Scientist: The target is the tail-specific protease from Pseudomonadota: MSLSLEGIGAVLQMDDDYTLINSMVPGGPAAKSKAITVGDRIVGVGQAGKPMVDVIGWRLDDVVSLIKGPKGSKVRLEVLPAGKGTKTRVVTLTRERIRLEDRAVKMTIKTVGKEKVAVFDIPGFYVGLTDDVKVQLQKMAKQNVKSVIIDLRTNGGAR

The starting design is a 64-residue minibinder: SLRLTEVLPLSVEREDGDVTKTEVFKFLDDDGEEVDIVVEAIGNPDPNFEIIFSILYDLFLKNR

Backbone model:
């Protein structure tokens, strides 16, 4: 999965030959458009004033690179809705700077039965991650939590 | 204070393209009592699991 930084604020993944919209950053261009839904598939990407490019079967990194661009510039997405049919629609979005604080590690203490679990959401690796994890581990220790989940499902890794 | 004594791989499971890897970090406290922290990582393992468990090992080895 990859997040479109300086793009449309959508978390994308490959689903067979399609680029699937897995989630959207709240307040980002995709979410604000109200024309895109989780589960929709991106089948085309068009730069302003340029022809739509068919991206079916493309590698995810290549699709993300095509969607990313300068803040304030426009990109057109040809979207195949989730479910039935072959009808597509074109949605125009204005690229935005995706808020970086949403990329930092987040830790939440949850109660499962009588036990507490520290859930670390790590959407990306960055300089300073180790120090941020240390801070959160100290908070976890103060609450005497001994069960930890590290959620890396949204982390693109080496991307 | 806790002193790391052992890291035990517990399980690796695959489900729908995600991998779940569980390791137990064993510590001794100042009284010699055993304290365990169970860590479960979920996601695509390469290279993310190696990165995160290396970070955790270094942090637990040096200090909490």
């Amino acid at each position: 999965m990859s997040l479109s930084l300086e793009g449309i604020g959508a978390v994308l993944q490959m689903d067979d030959d399609y680029t699937l919209i897995n989630s959207m950053v709240p307040g980002g261009p995709a979410a604000k458009s109200k024309a895109i839904t989780v589960g929709d598939r991106i089948v085309g990407v068009g730069q302003a004033g340029k022809p739509m490019v068919d991206v079916i079967g493309w590698r995810l990194d290549d699709v993300v690179s095509l969607i990313k661009g300068p803040k304030g510039s426009k990109v057109r997405l040809e979207v195949l809705p989730a479910g039935k049919g072959t009808k597509t629609r074109v949605v125009t979005l204005t690229r935005e700077r995706i808020r970086l604080e949403d990329r930092a590690v987040k830790m939440t203490i949850k109660t499962v039965g009588k036990e507490k679990v520290a859930v670390f959401d790590i959407p990306g690796f960055y300089v300073g991650l180790t120090d941020d994890v240390k801070v959160q581990l100290q908070k976890m220790a103060k609450q005497n939590v001994k069960s930890v989940i590290i959620d890396l499902r949204t982390n693109g890794g080496a991307r | 204070s806790l002193r790391l004594t052992e890291v035990l791989p517990l399980s690796v499971e695959r489900e729908d393209g995600d991998v779940t890897k569980t390791e137990v970090f064993k510590f001794l406290d100042d009284d010699g009592e055993e304290v365990d922290i169970v860590v479960e990582a979920i996601g695509n393992p390469d290279p993310n699991f190696e990165i995160i468990f290396s970070i955790l090992y270094d942090l637990f080895l040096k200090n909490r």

How does it sit?

Colleague: Every structure and binding effect here is predicted by computation, not measured. Residues we number up to 64 are the binder's, and those above 100 are the target's. The binder's third strand pairs with a target strand, V38, E40 and I42 making backbone hydrogen bonds along K146 to R153. Its helix, from N48 to F60, covers a largely hydrophobic surface that includes I122, F125, L129, V133 and L137.

Scientist: The first trial is V39I/I51M/I55K. What do those positions touch?

Colleague: V39 rests on V148, I51 on F125, and I55 on L129 and T130. Predicted binding is greatly reduced, and no reliable placement emerges. A charged lysine against L129 is a plausible cause, though the edits cannot be separated.

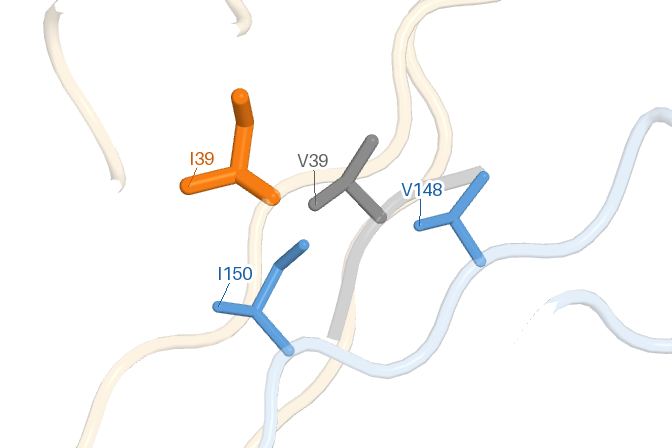
V39I near target V148 and I150, overlaid on the parent's pose, with the old side chain gray, the new one orange and target residues blue. Here and below, any dashes link polar atoms that lie close in one sampled model; the text follows the consensus of the predictions, so the two can differ.

Scientist: What about V39E/E40D/F49L?

Colleague: V39 contacts V148, E40's backbone bonds to V148 and I150, and F49 meets L152. The variant is far less likely to bind, by the model, and its position is uncertain. Glutamate puts charge at a hydrophobic contact and aspartate is a poor strand former, so both may disturb the pairing.

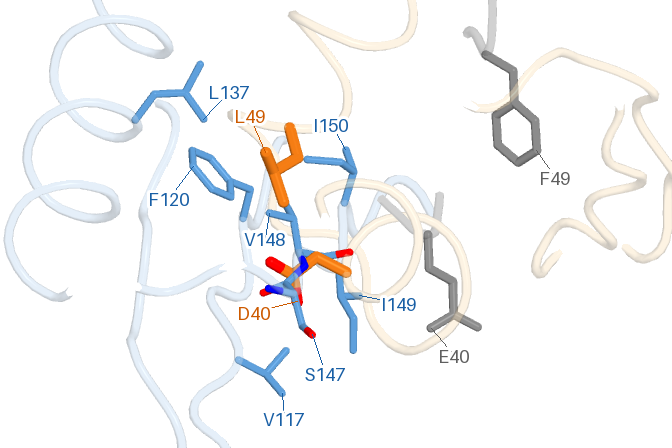
E40D and F49L overlaid on the parent's pose, with target residues including F120, L137 and S147 to I150.

Scientist: And E40V/A41L/I55V?

Colleague: E40 pairs with the target strand, A41 grazes I150, and I55 covers L129 and T130. These edits are predicted to be very damaging, leaving no dependable pose. Leucine may crowd the strand junction, while valine may fall short on the helix.

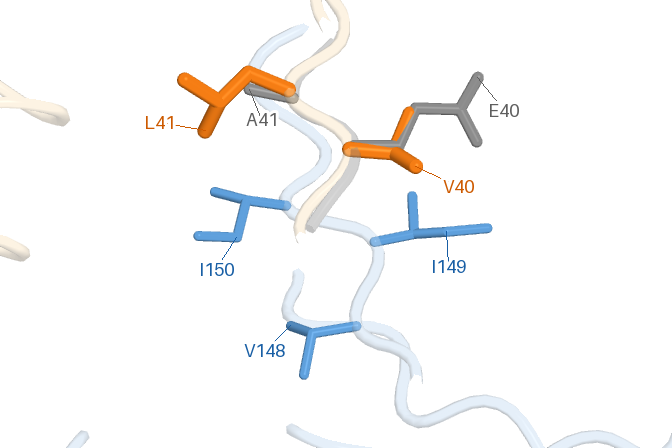
E40V and A41L beside target V148, I149 and I150.

Scientist: Next is I42N/L59F/R64K.

Colleague: I42 lies against I149 and R153, with backbone bonds to I150, L152 and R153. L59 nestles among T130, V133, K134 and L137, and R64 skims the same helix. The set is predicted to weaken binding severely, and the complex is unresolved. Asparagine gives up hydrophobic surface, and phenylalanine may be too bulky for its niche.

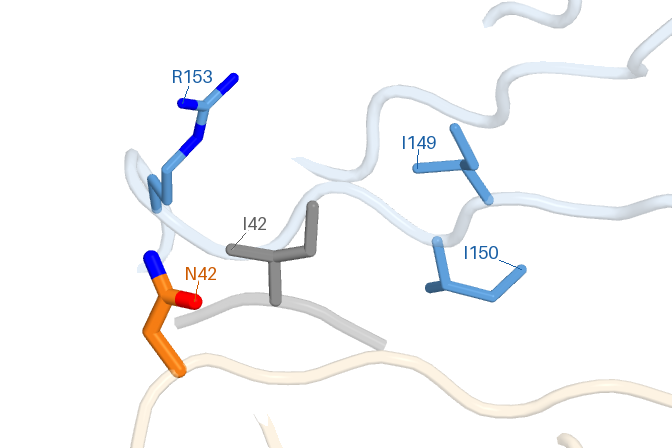
I42N overlaid on the parent's pose, near target I149, I150 and R153.

Scientist: How does I37Q/V39N/N48M fare?

Colleague: I37 leans on K146 and V39 on V148, while N48 touches F125 and bonds to N155's backbone. Predicted binding drops sharply, with no trustworthy arrangement. Two hydrophobic strand residues turn polar and methionine cannot replace that hydrogen bond, any of which could matter.

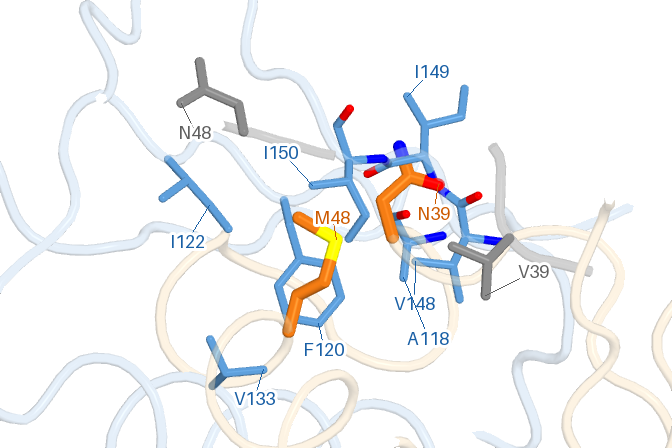
N48M and V39N overlaid on the parent's pose, with target residues including F120, I122, V148 and I150.

Scientist: Then I37L/P47R/L59I?

Colleague: I37 meets K146, P47 has no lasting contact, and L59 occupies its niche on the target helix. Predicted binding is essentially unchanged, so the parent stays. L37 adds V148, R47 brushes A158, I59 keeps leucine's partners, and V39 reaches I150. Preserving size and hydrophobicity probably explains the tolerance.

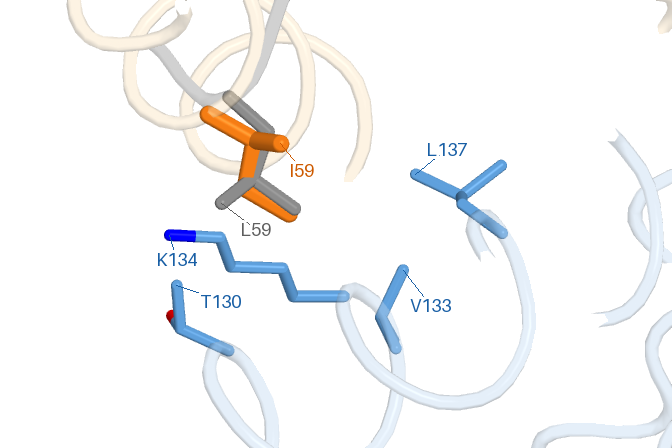
L59I among target T130, V133, K134 and L137.

Scientist: What happens with V35A/N48R/L56M?

Colleague: V35 rests against K146, N48 engages F125 and N155, and L56 lightly meets V133, L137 and I150. The combination is predicted to be very harmful, and the binder finds no convincing position. Alanine removes contact surface, and a long arginine may fit poorly beside F125.

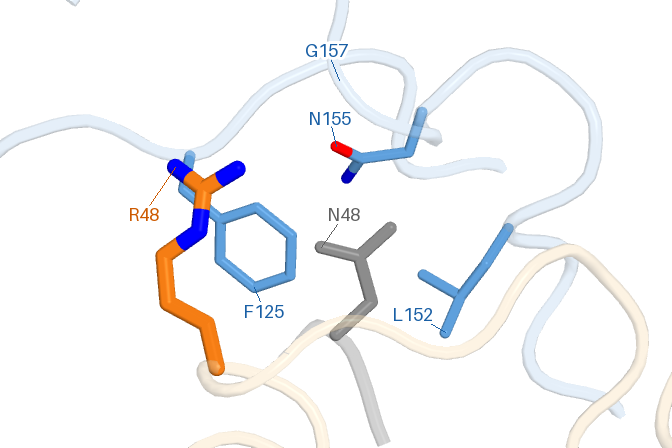
N48R near target F125, L152, N155 and G157.

Scientist: And N44R/P47R/R64N?

Colleague: N44 and P47 make no persistent contact, and R64 only skims K134, L137 and Q138. Predicted binding is improved, and this becomes the parent. None of the new residues holds onto the target. N48 gains a hydrogen bond to N155, while I42 loses I149 and I52 loses L152. The contacts don't clearly explain the gain.

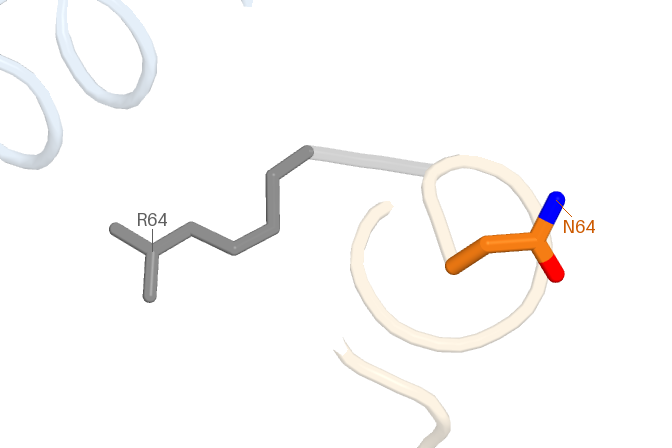
R64N, with the old binder overlaid on the new pose and no target residue close enough to draw.

Scientist: From that parent, what does V35I/E40Q/A41R do?

Colleague: V35 touches K146, E40 pairs with V148 and I150, and A41 just reaches I150. By the model, this variant is much less likely to bind. Q40 keeps the pairing and adds I149, and R41 presses on I150, but I35 leaves K146. D18 also loses R153, V39 loses V148 and I55 loses L129. Arginine's bulk may shift the binder.

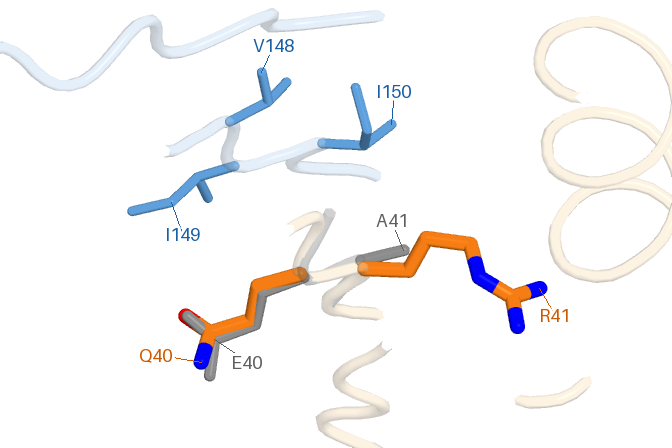
E40Q and A41R beside target V148, I149 and I150.

Scientist: What of I37L/V38P/I51R?

Colleague: I37 contacts K146, V38's backbone bonds to K146 and V148, and I51 sits on F125. These are predicted to weaken binding greatly. L37 moves to S147 and V148, and R51 still meets F125. P38 touches S147 and keeps the V148 bond but loses the one to K146, as expected of a residue with no amide hydrogen. That may loosen the strand.

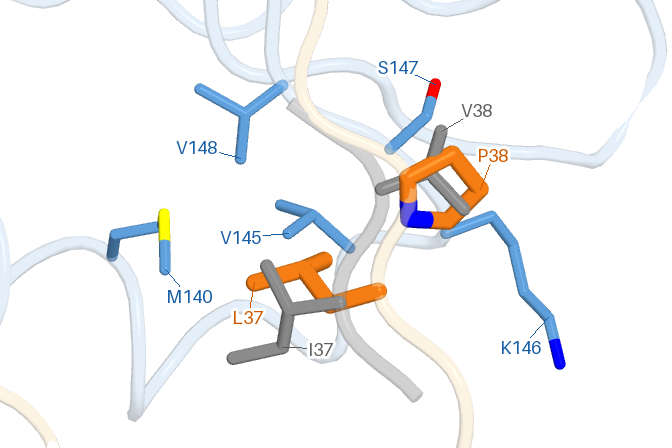
I37L and V38P near target M140 and V145 to V148.

Scientist: Next comes D36R/E40Q/I55L.

Colleague: D36 grazes K146, E40 pairs with the target strand, and I55 covers L129 and T130. Predicted binding is reduced. R36 and Q40 keep their predecessors' contacts, but L55 trades L129 for V133, and I52 exchanges I122 for L152. The helix may seat less well, or R36 may repel K146.

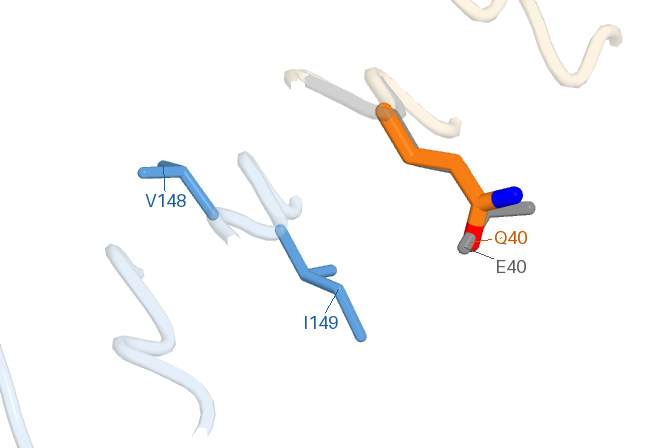
E40Q beside target V148 and I149.

Scientist: And V38A/V39K/N63M?

Colleague: V38 bonds to K146 and V148, V39 rests on V148, and N63 has no regular partner. The trio is predicted to be highly damaging, with no credible docking. Alanine favors strands less than valine does, and lysine brings charge to a hydrophobic contact.

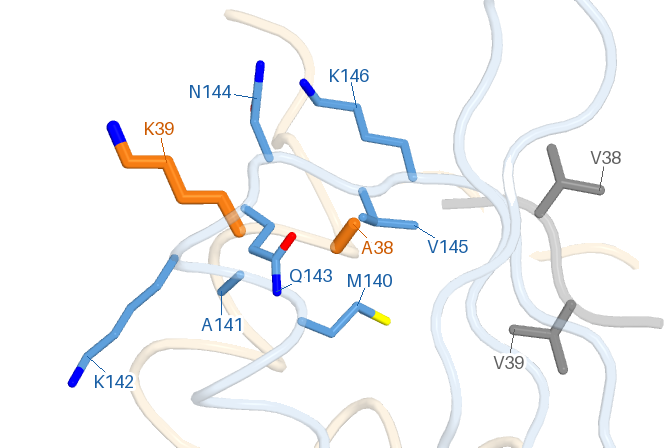
V38A and V39K overlaid on the parent's pose, with target M140 to K146.

Scientist: How about D18V/P45R/N48D?

Colleague: D18 lies against R153, P45 has no stable contact, and N48 touches F125 and bonds to N155. This is predicted to strengthen binding, and it becomes the parent. V18 keeps R153, D48 keeps F125 without the N155 bond, and R45 bonds to G156's backbone. That new loop contact may help, and aspartate suits the start of a helix, but no edit is isolated.

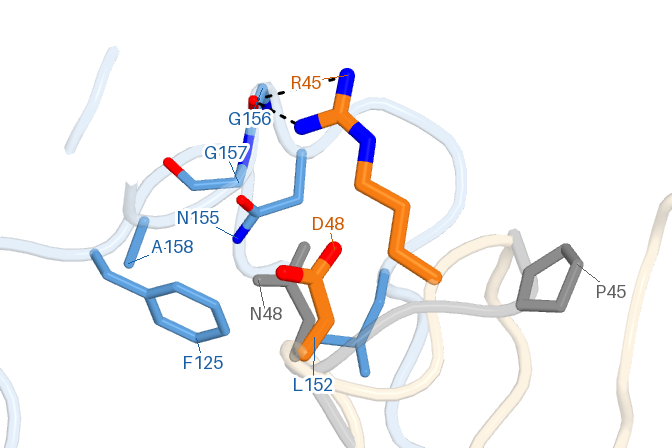
N48D and P45R near target F125, L152 and N155 to A158.

Scientist: On this parent, what does V35D/R47Y/I55Q give?

Colleague: V35 meets K146, R47 has no steady partner, and I55 covers L129 and T130. Predicted binding is heavily reduced. D35 forms a salt bridge with K146 and Y47 stays unengaged, but Q55 only brushes its partners, I37 loses K146 and V39 loses V148. The salt bridge apparently cannot offset the lost hydrophobic contact.

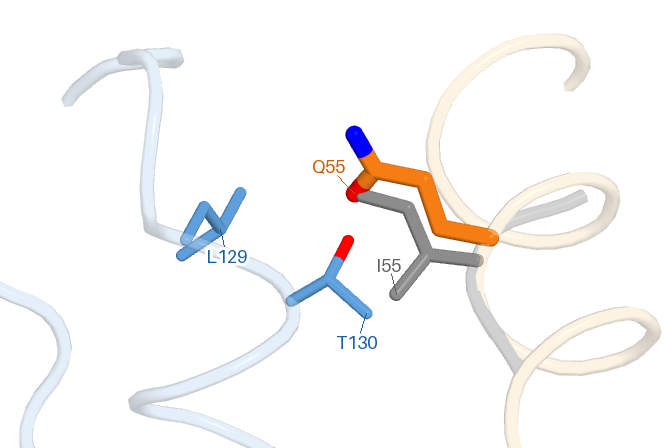
I55Q beside target L129 and T130.

Scientist: Then V38P/R45P/D48N?

Colleague: V38 bonds to K146 and V148, R45 bonds to G156, and D48 rests on F125. The edits are predicted to be harmful. P38 again loses the K146 bond, and V35 and I37 leave K146 too. P45 loses G156, and N48 hardly reaches F125. Both ends of the strand region seem to loosen, so the proline and the two reversions cannot be judged apart.

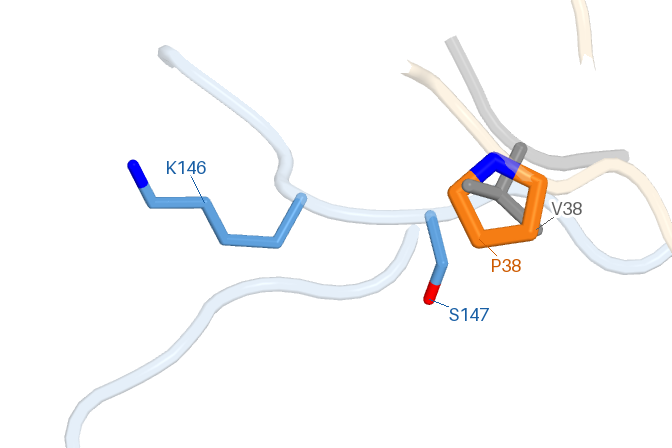
V38P beside target K146 and S147.

Scientist: What about V18Q/V38T/D48Q?

Colleague: V18 contacts R153, V38 pairs with K146 and V148, and D48 touches F125. The set is predicted to be tolerated, with no clear gain, so the parent stays. Q18 only grazes R153, while T38 keeps the backbone bonds, plausibly because threonine is branched like valine. Q48 meets F125 and L152 and bonds to the backbone of L152 and N155, so extra hydrogen bonds need not bring a net benefit.

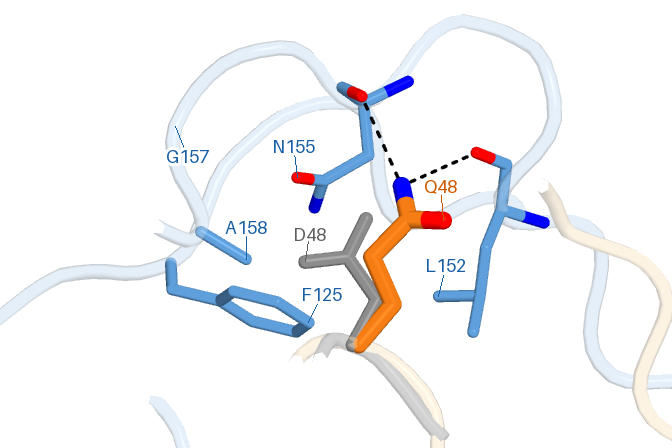
D48Q near target F125, L152, N155, G157 and A158.

Scientist: And V38L/A41E/L59I?

Colleague: V38 pairs with the target strand, A41 lightly touches I150, and L59 sits among T130, V133, K134 and L137. The result is far less likely to bind, by the model. L38 keeps its bonds, E41 presses on I150, and I59 loses T130. V35 and I37 leave K146, and R45 leaves G156. Since L59I appears in a tolerated set earlier, suspicion falls on the other edits, particularly a charge against I150.

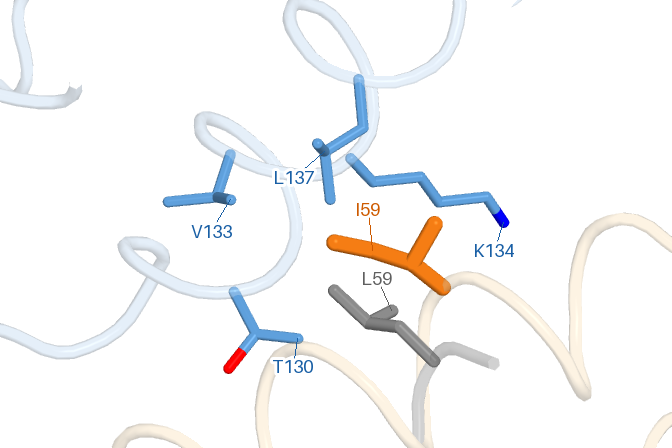
L59I with target T130, V133, K134 and L137.

Scientist: Which design is best overall?

Colleague: The one carrying N44R/P47R/R64N and D18V/P45R/N48D. Its modelled interface is confident, and its predicted binding is improved over the start.

Its sequence is: SLRLTEVLPLSVEREDGVVTKTEVFKFLDDDGEEVDIVVEAIGRRDRDFEIIFSILYDLFLKNN

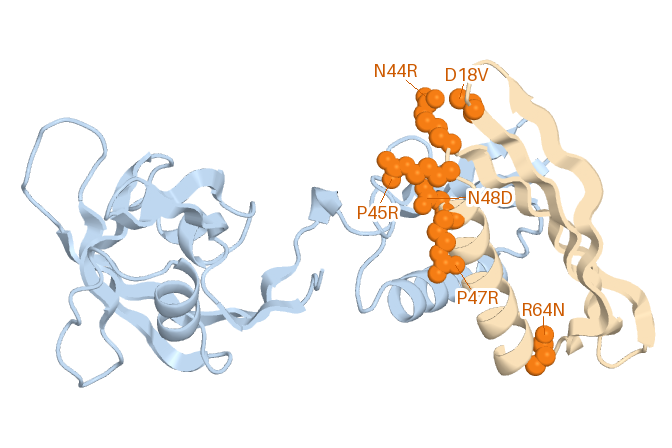
The whole final complex, with the target pale blue, the binder pale orange and side chains that differ from the start as orange spheres.

Scientist: So what does this target want from a binder?

Colleague: The predictions favor an intact paired strand and a hydrophobic helix face, though grouped edits make individual preferences tentative. On the strand, V38, E40 and I42 supply backbone bonds from K146 to L152. Position 38 suits valine or threonine, and proline is best avoided. V35 and I37 provide hydrophobic contact with K146, and V39 with V148 and I150. Every trial replacing V39, E40 or the small A41 reduces predicted binding.

On the helix, the predictions favor I51 against F125, I52 against I122 and I150, L56 against I150, and L59 and F60 toward L137. Isoleucine appears best at 55, over L129 and T130, as even valine and leucine occur only in less favorable variants. Positions 37 and 59 can accept a leucine or isoleucine swap.

The predicted gains come from edits around the edges. They leave arginine at 45 reaching G156's backbone and aspartate at 48 beside F125, where glutamine also seems acceptable. Explore that rim, and avoid charge, polarity or added bulk at the central hydrophobic contacts.